# Side-chain swaps in a minibinder against a Pseudomonas cupin

The target was a cupin domain-containing protein from Pseudomonas: MNMTPLDRQKVGTHRINLPAYDWESTDLNGFLIKPIFEDKKTGERTMLMKVEPGAFTESHCHDQLEEVFILEGTLYDDENVYSAGQYCQRAVGAFHTAGSQEGCVVLLVYRCDQ

The starting binder was a three-helix minibinder of 87 residues: DEEYEKEQREFSELMRELFRKSPEAFDEFLKIYRKAFRKVKKEVEELYEEYGSSLSLEAYKRAAERILAKFYKKMKKVLREALRKAQ

In silico complex, binder last:
Amino acid sequence: MNMTPLDRQKVGTHRINLPAYDWESTDLNGFLIKPIFEDKKTGERTMLMKVEPGAFTESHCHDQLEEVFILEGTLYDDENVYSAGQYCQRAVGAFHTAGSQEGCVVLLVYRCDQ
Amino acid sequence: DEEYEKEQREFSELMRELFRKSPEAFDEFLKIYRKAFRKVKKEVEELYEEYGSSLSLEAYKRAAERILAKFYKKMKKVLREALRKAQ
Repeated sequence: MNMTPLDRQKVGTHRINLPAYDWESTDLNGFLIKPIFEDKKTGERTMLMKVEPGAFTESHCHDQLEEVFILEGTLYDDENVYSAGQYCQRAVGAFHTAGSQEGCVVLLVYRCDQ
Repeated sequence: DEEYEKEQREFSELMRELFRKSPEAFDEFLKIYRKAFRKVKKEVEELYEEYGSSLSLEAYKRAAERILAKFYKKMKKVLREALRKAQ
């Protein structure tokens, strides 16, 4: 079952049981997501991403600030390897690779530039 | 860029294939890739310093992707050789 992400909520607390939803395929083989939040007005997004063992993407950049928090396993980029509990931030236009040898799950947050 | 996106998908598929055949060969290739990438990264970073003054984000991305496309075409040849040796 695919999840419709939350839009920007103005009142109350809203809960999502992420384990109950299926991972969704992306255009990149071995990169799967669970959308959590999307503000269509600003383009801000929050999602989980699962990177399968051996998945690799060429260097790319984003139009928004990207925050990456490692929940499980390890993620590597051009310069670093990140394990669970670690965090990196990618500025708008910062080119980077992404991949995982053992597989990982990360939280991704895309913030609009203000 | 449509050409860069096509190269990205092809490269990613070959990387997945190398990993399936030999995780050790995949690790070895990744070391080669990172060493080679350091040089092209400096070129991209020089363009990035112009972003926000003389280049729009889109112009910067297109220029960087042209540099990277050349790099990945060369690296794809190395990757295919690694695949042949892993068989």

The site lay mostly on the target's loops. It offered the aromatic rings of Phe56, Tyr76 and Phe95, acidic side chains such as Glu58, Asp78 and Glu79, and accessible backbone around Gly54 and Gly93. All structures and binding effects here were computed, and none was tested experimentally. Each design was made from the best so far, the working design, and compared with it.

## Y72F

Binder Tyr72, on helix 3, rested against target Glu58 and Ser59 and hydrogen-bonded to the Ser59 backbone. Removing its hydroxyl was predicted to be harmless but brought no gain, so tyrosine stayed. Phenylalanine lost the bond and kept the packing, suggesting that the hydroxyl contributed little.

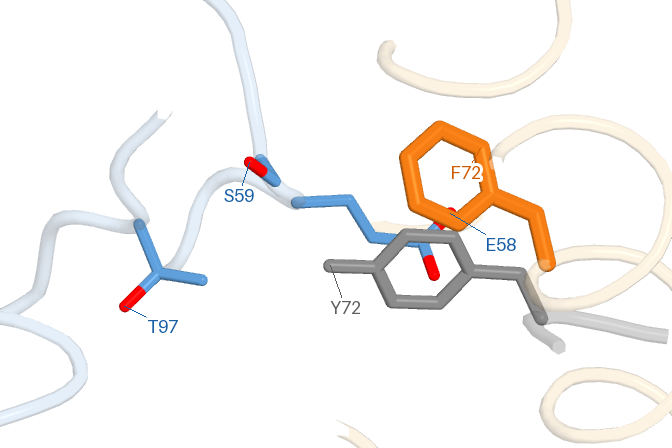
Y72F beside target Glu58, Ser59 and Thr97, with the old side chain gray, the new one orange and target residues blue. Each close-up shows one of several predicted models, with close polar atoms joined by dashes; a bond that most other predictions lack is treated as absent in the text.

## L57Y and Y60V

On the same helix, binder Leu57 touched target Asp63 and Val92, while binder Tyr60 lay against Gly93 and Phe95 and hydrogen-bonded to the Gly93 backbone. This pair of swaps came out behind in the prediction and was dropped.

Tyr57 kept the old contacts and added a bond to the target's His62 backbone, but Val60 made no lasting contact. Losing the ring's reach may have outweighed that addition, though the swaps were not separated.

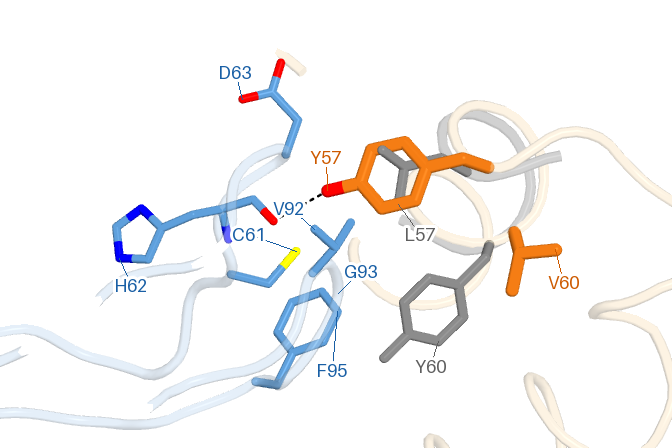
L57Y and Y60V with target His62, Asp63, Val92, Gly93 and Phe95.

## R16V and V44S

Binder Arg16 formed a salt bridge with target Glu52, hydrogen-bonded to Asn29 and touched Gly54 and Ala55. Binder Val44 met target Phe95. Together, the swaps were predicted to be harmful, and neither was kept.

Val16 only rested against Asn29, while Ser44 still reached Phe95. The cost could have come from losing arginine's polar interactions, from putting a hydroxyl beside a hydrophobic ring, or both.

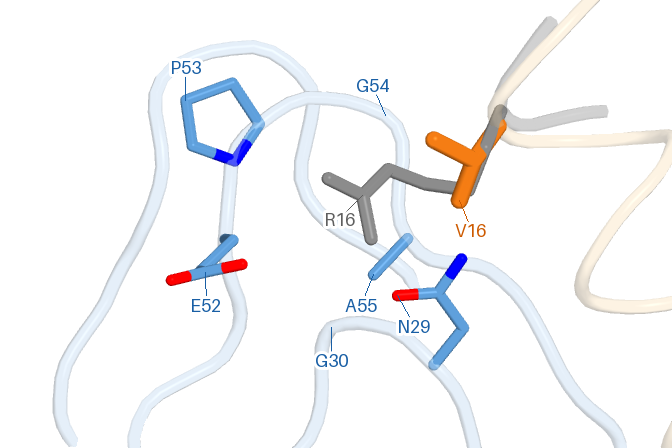
R16V near target Asn29, Glu52, Gly54 and Ala55.

## M15Y

Binder Met15, on helix 1, leaned on target Phe56. With tyrosine there, the design fell behind in the prediction, so methionine remained.

Tyr15 still touched Phe56 and gained a hydrogen bond to target Tyr76. However, binder Leu30 lost Tyr76, and binder Tyr33 and Arg34 also lost contacts. The rigid ring probably made its bond at the expense of helix 2's fit.

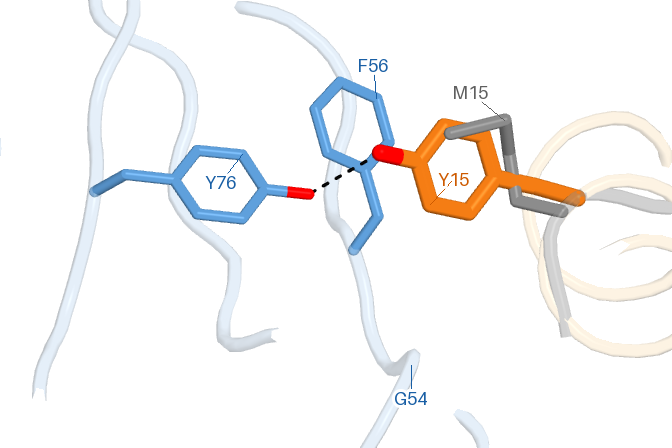
M15Y with target Gly54, Phe56 and Tyr76.

## Y60N

This swap put asparagine in place of binder Tyr60, which spanned target Gly93 and Phe95. It was predicted to be very harmful and was discarded. The binder could no longer be placed reliably on the target, leaving no new contacts to interpret. A short amide presumably could neither cover Phe95 nor reach the Gly93 backbone.

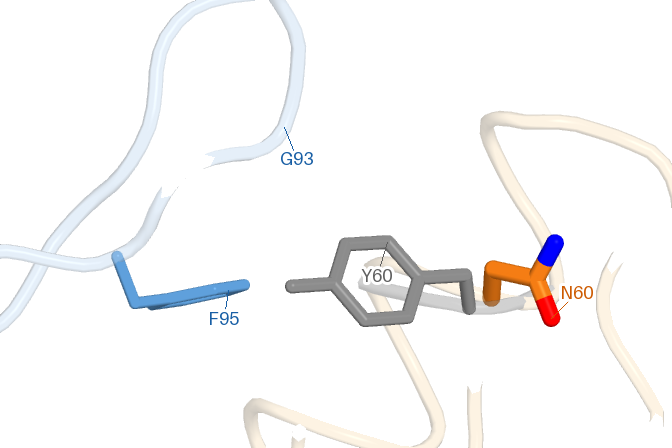
Y60N beside target Gly93 and Phe95.

## F26Y

Binder Phe26, on helix 2, touched target Gln101. Adding a hydroxyl was predicted to be helpful, and F26Y entered the working design.

Tyr26 kept Gln101, reached target Gly54 and hydrogen-bonded to Tyr76. These additions may explain its edge over phenylalanine: a ring already at the interface gained a polar partner with little extra bulk.

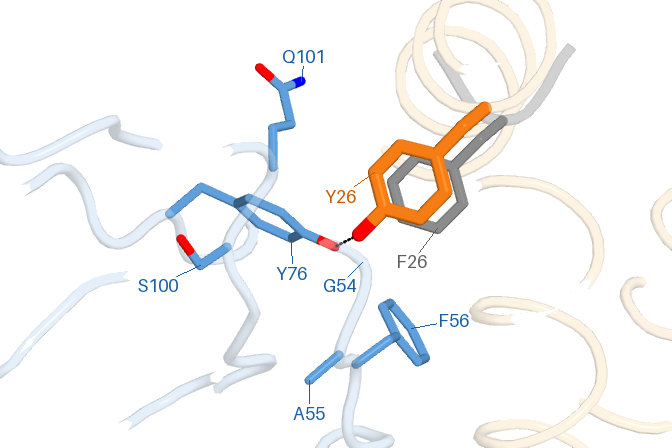
F26Y among target Gly54, Phe56, Tyr76 and Gln101.

## F19Q

Binder Phe19 covered target Pro53, Gly54 and Gln101. The glutamine version came out far behind in the prediction and was set aside.

Gln19 hydrogen-bonded to the Gly54 backbone, but the packing vanished, and binder Arg16 lost its links to target Asn29 and Glu52. A broad nonpolar face apparently suited this proline-glycine loop much better than an amide did.

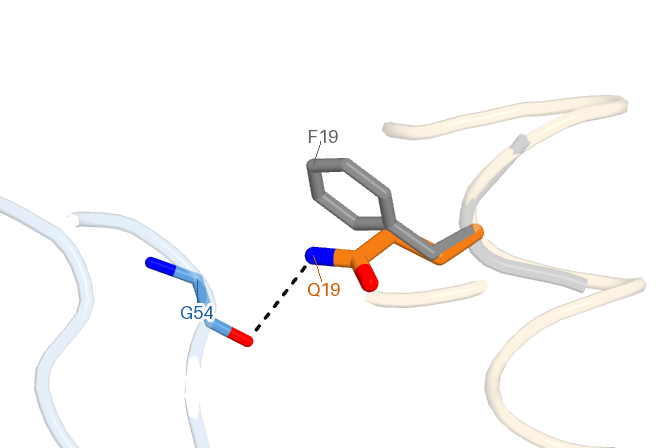
F19Q near target Gly54, with the old binder laid onto the new pose.

## F19Q and F37W

Here the same swap at binder Phe19 was paired with tryptophan in place of binder Phe37, which touched target Ser59 and Asp78. The combination was predicted to be strongly harmful and was not adopted.

No dependable arrangement of the complex emerged. Since F19Q alone had been so costly, the result said little about tryptophan, except that it did not rescue the design.

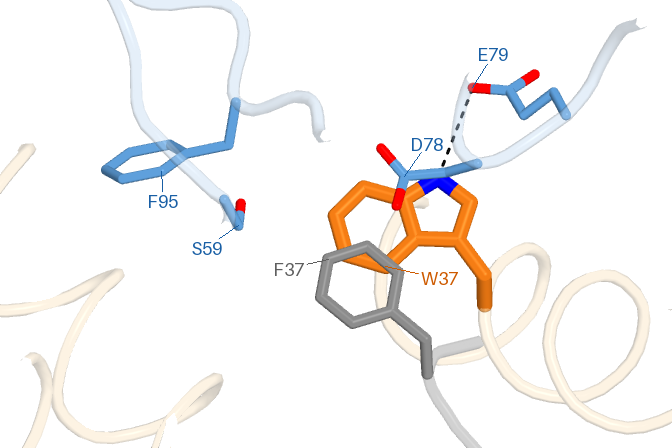
F37W with target Ser59, Asp78, Glu79 and Phe95.

## R34E and L57Q

Binder Arg34 lay against target Asp78 and hydrogen-bonded to the backbones of Asp77 and Asn80. Binder Leu57 sat on target Asp63 and Val92. The prediction put this design far behind, so both residues stayed.

Glu34 only grazed target Tyr76 and Asp77, and Gln57 scarcely reached Val92 and Gly93. Glutamate could not donate arginine's hydrogen bonds and brought negative charge to an acidic loop, while glutamine made a nonpolar contact polar. Either could have contributed.

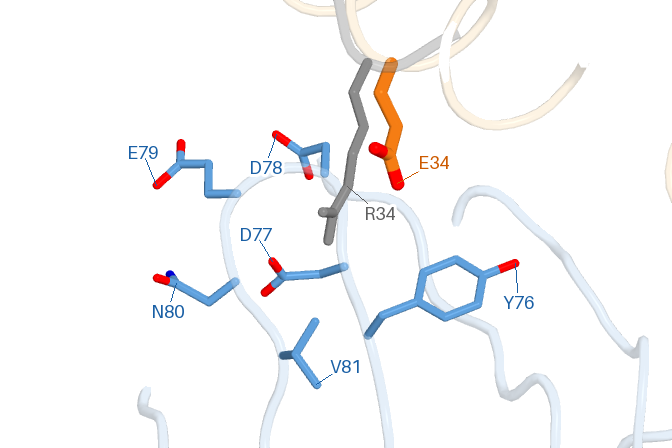
R34E beside the target stretch from Tyr76 to Val81.

## Y26V and K77P

Binder Tyr26 contacted target Gly54, Tyr76 and Gln101, whereas binder Lys77 on helix 3 had no regular partner on the target. Swapping both was predicted to be harmless, and with no advantage the working design stood.

Val26 retained only Gln101, and Pro77 stayed off the interface. Contacts along helix 1 shifted, but they did not clearly explain why losing the Tyr76 bond and putting proline in a helix were tolerated.

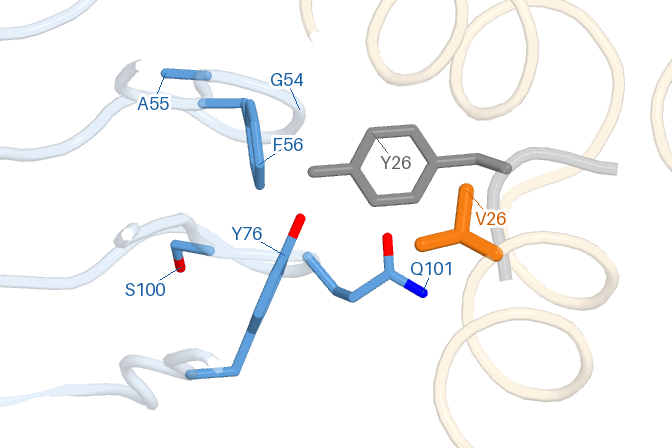
Y26V near target Gly54, Phe56, Tyr76 and Gln101.

## M15Q and Y72F

Binder Met15 rested on target Phe56, and binder Tyr72 on Glu58 and Ser59. This design landed far behind in the prediction and went no further.

Its placement on the target was too uncertain to read contacts. Because Y72F alone had been harmless in the starting design, suspicion fell on Gln15, whose polar amide was probably a poor partner for Phe56.

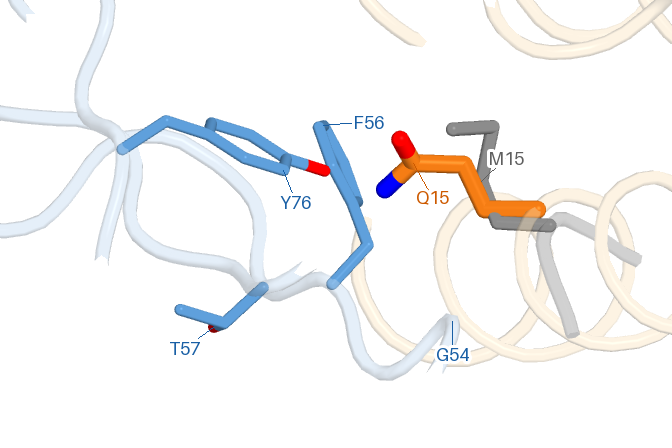
M15Q near target Gly54, Phe56, Thr57 and Tyr76, with the variant laid onto the earlier design's pose.

## L30M and V44M

Binder Leu30 touched target Phe56 and Tyr76, and binder Val44 touched Phe95. Methionine at both positions was predicted to be harmful and was not carried forward.

The new side chains met the same rings, but binder Arg34 lost its hold on target Asp77, Asp78 and Asn80. The longer, more flexible chains may have shifted helix 2, though neither swap could be singled out.

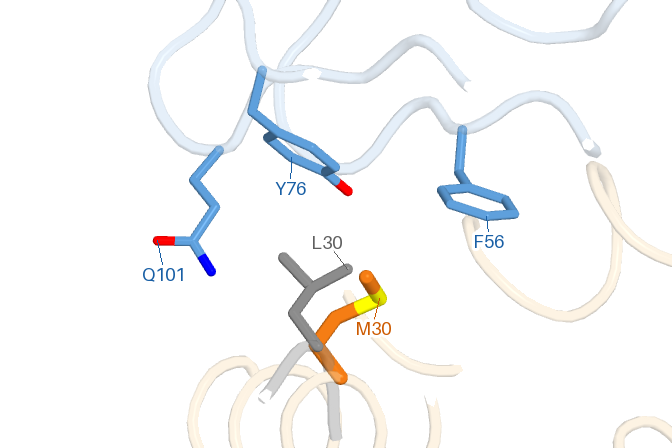
L30M with target Phe56, Tyr76 and Gln101.

## F11Q and Y60V

Binder Phe11 lay across target Phe56 and Glu58, while binder Tyr60 engaged Gly93 and Phe95. Replacing both rings left the design behind in the prediction, so they were retained.

Gln11 kept the same neighbors, whereas Val60 again lost steady contact. That fitted a need for reach at position 60, without excluding a cost at position 11.

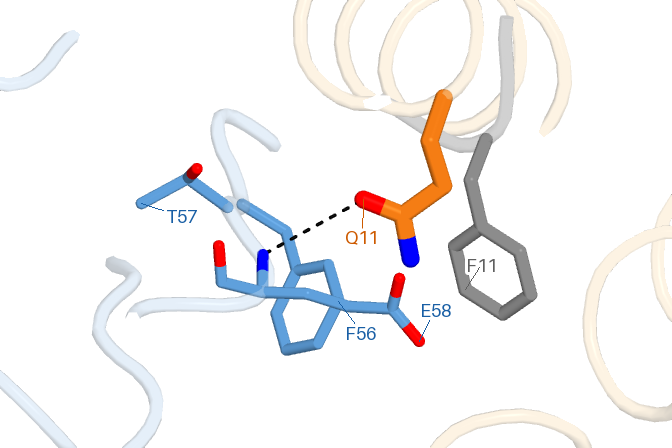
F11Q beside target Phe56, Thr57 and Glu58.

## Q8N and R9K

On helix 1, binder Gln8 rested against target Glu58, and binder Arg9 just brushed target Asp27. These conservative swaps came out ahead in the prediction, and both joined the working design.

Asn8 kept the packing and hydrogen-bonded to target Thr57 and the Glu58 backbone, while Lys9 settled against Asp27. Shorter side chains of similar chemistry may have matched the spacing better, but the credit belonged to the pair.

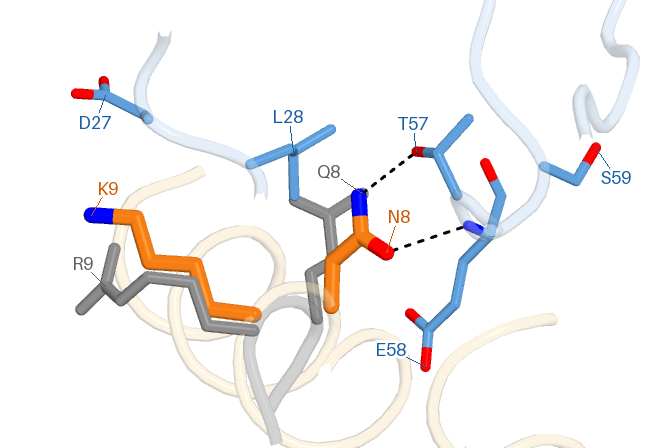
Q8N and R9K with target Asp27, Leu28, Thr57, Glu58 and Ser59.

## Y26V and F37W

Binder Tyr26 still touched target Gly54 and Gln101 and bonded to Tyr76, while binder Phe37 now met only Asp78. The two swaps were predicted to be helpful, and the working design took both.

Val26 kept just Gln101, and Trp37 spread across target Asp78 and Glu79. Binder Tyr4 gained contacts with target Ser59 and Phe95, although binder Asn8 lost its recent hydrogen bonds. The broader indole was a plausible contributor, since Y26V had brought no gain alongside K77P, but no design isolated it.

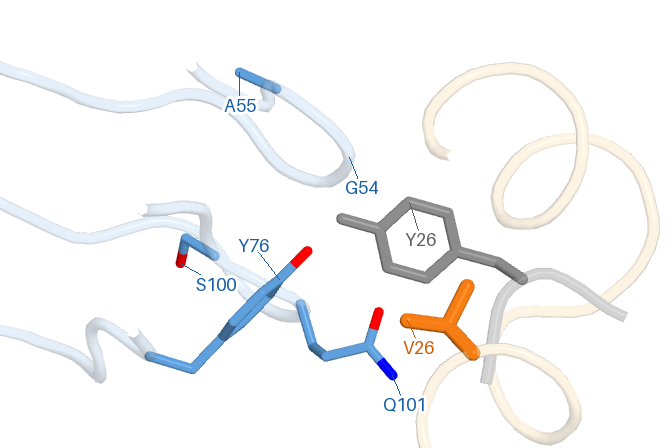
Y26V among target Gly54, Tyr76, Ser100 and Gln101.

## L57M

Binder Leu57 sat against target Asp63 and Val92. Methionine came out about level in the prediction, so leucine stayed. Met57 made only glancing contact with Val92, suggesting that close packing here was dispensable, at least with a nonpolar replacement.

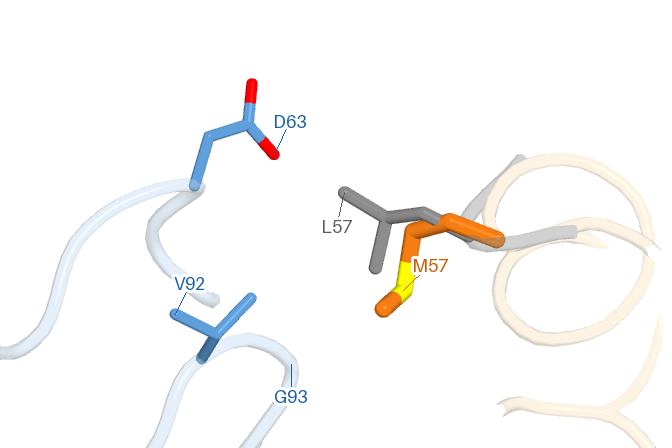
L57M near target Asp63, Val92 and Gly93.

## W37N and Y60T

Binder Trp37 covered target Asp78 and Glu79, and binder Tyr60 held Gly93 and Phe95. Exchanging them for small polar residues was predicted to be harmful, and the working design was unchanged.

Asn37 hardly reached the acidic pair, and Thr60 had no persistent contact. Both probably fell short of surfaces the rings had covered, though their shares of the loss were unknown.

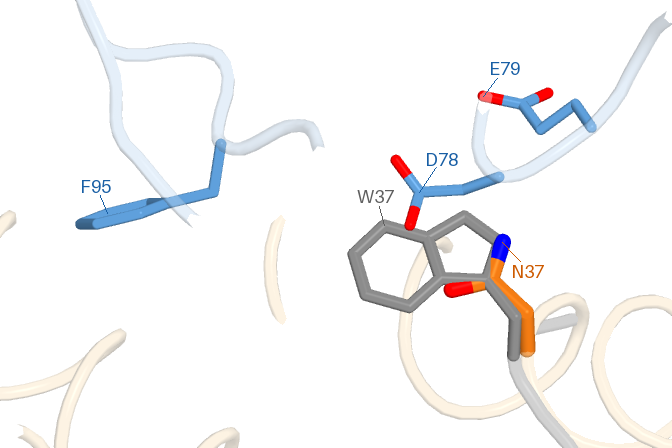
W37N beside target Asp78, Glu79 and Phe95.

## Q8N, R9K, F26V and F37W together

The best design carried these four changes, with position 26 passing through tyrosine on the way. It came out far ahead of the start in the prediction, with a confidently modeled interface.

Its sequence was: DEEYEKENKEFSELMRELFRKSPEAVDEFLKIYRKAWRKVKKEVEELYEEYGSSLSLEAYKRAAERILAKFYKKMKKVLREALRKAQ

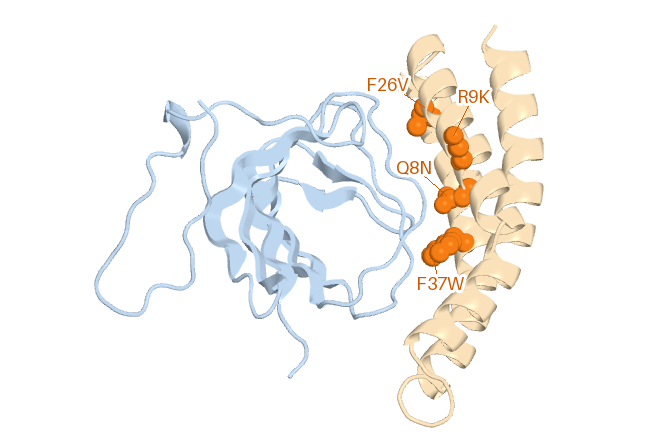
The final complex, with the target pale blue, the binder pale orange and side chains that differ from the start as orange spheres.

The predictions favored a binder that covered the target's rings and loop backbone with substantial side chains. The clearest cases were binder Phe19 over Pro53 and Gly54, flexible, nonpolar Met15 against Phe56, and Tyr60 reaching Gly93 and Phe95. Binder Phe11, Leu30 and Leu68 also met target rings, though their individual contributions were not established.

At the target's acidic loop, the favored design combined a broad ring at binder position 37 with positively charged Arg34 and Lys41. On helix 1, Asn8 and Lys9 were favored as a pair. There was more freedom elsewhere in the binder: tyrosine or valine at 26, leucine or methionine at 57, and tyrosine or phenylalanine at 72.

The predictions argued against short side chains at binder position 60, an amide at 19, and tyrosine or probably glutamine at 15. Paired swaps also cast doubt on negative charge at 34 and on giving up Arg16. A new hydrogen bond alone was no assurance of better predicted binding, especially when it came at the cost of existing packing.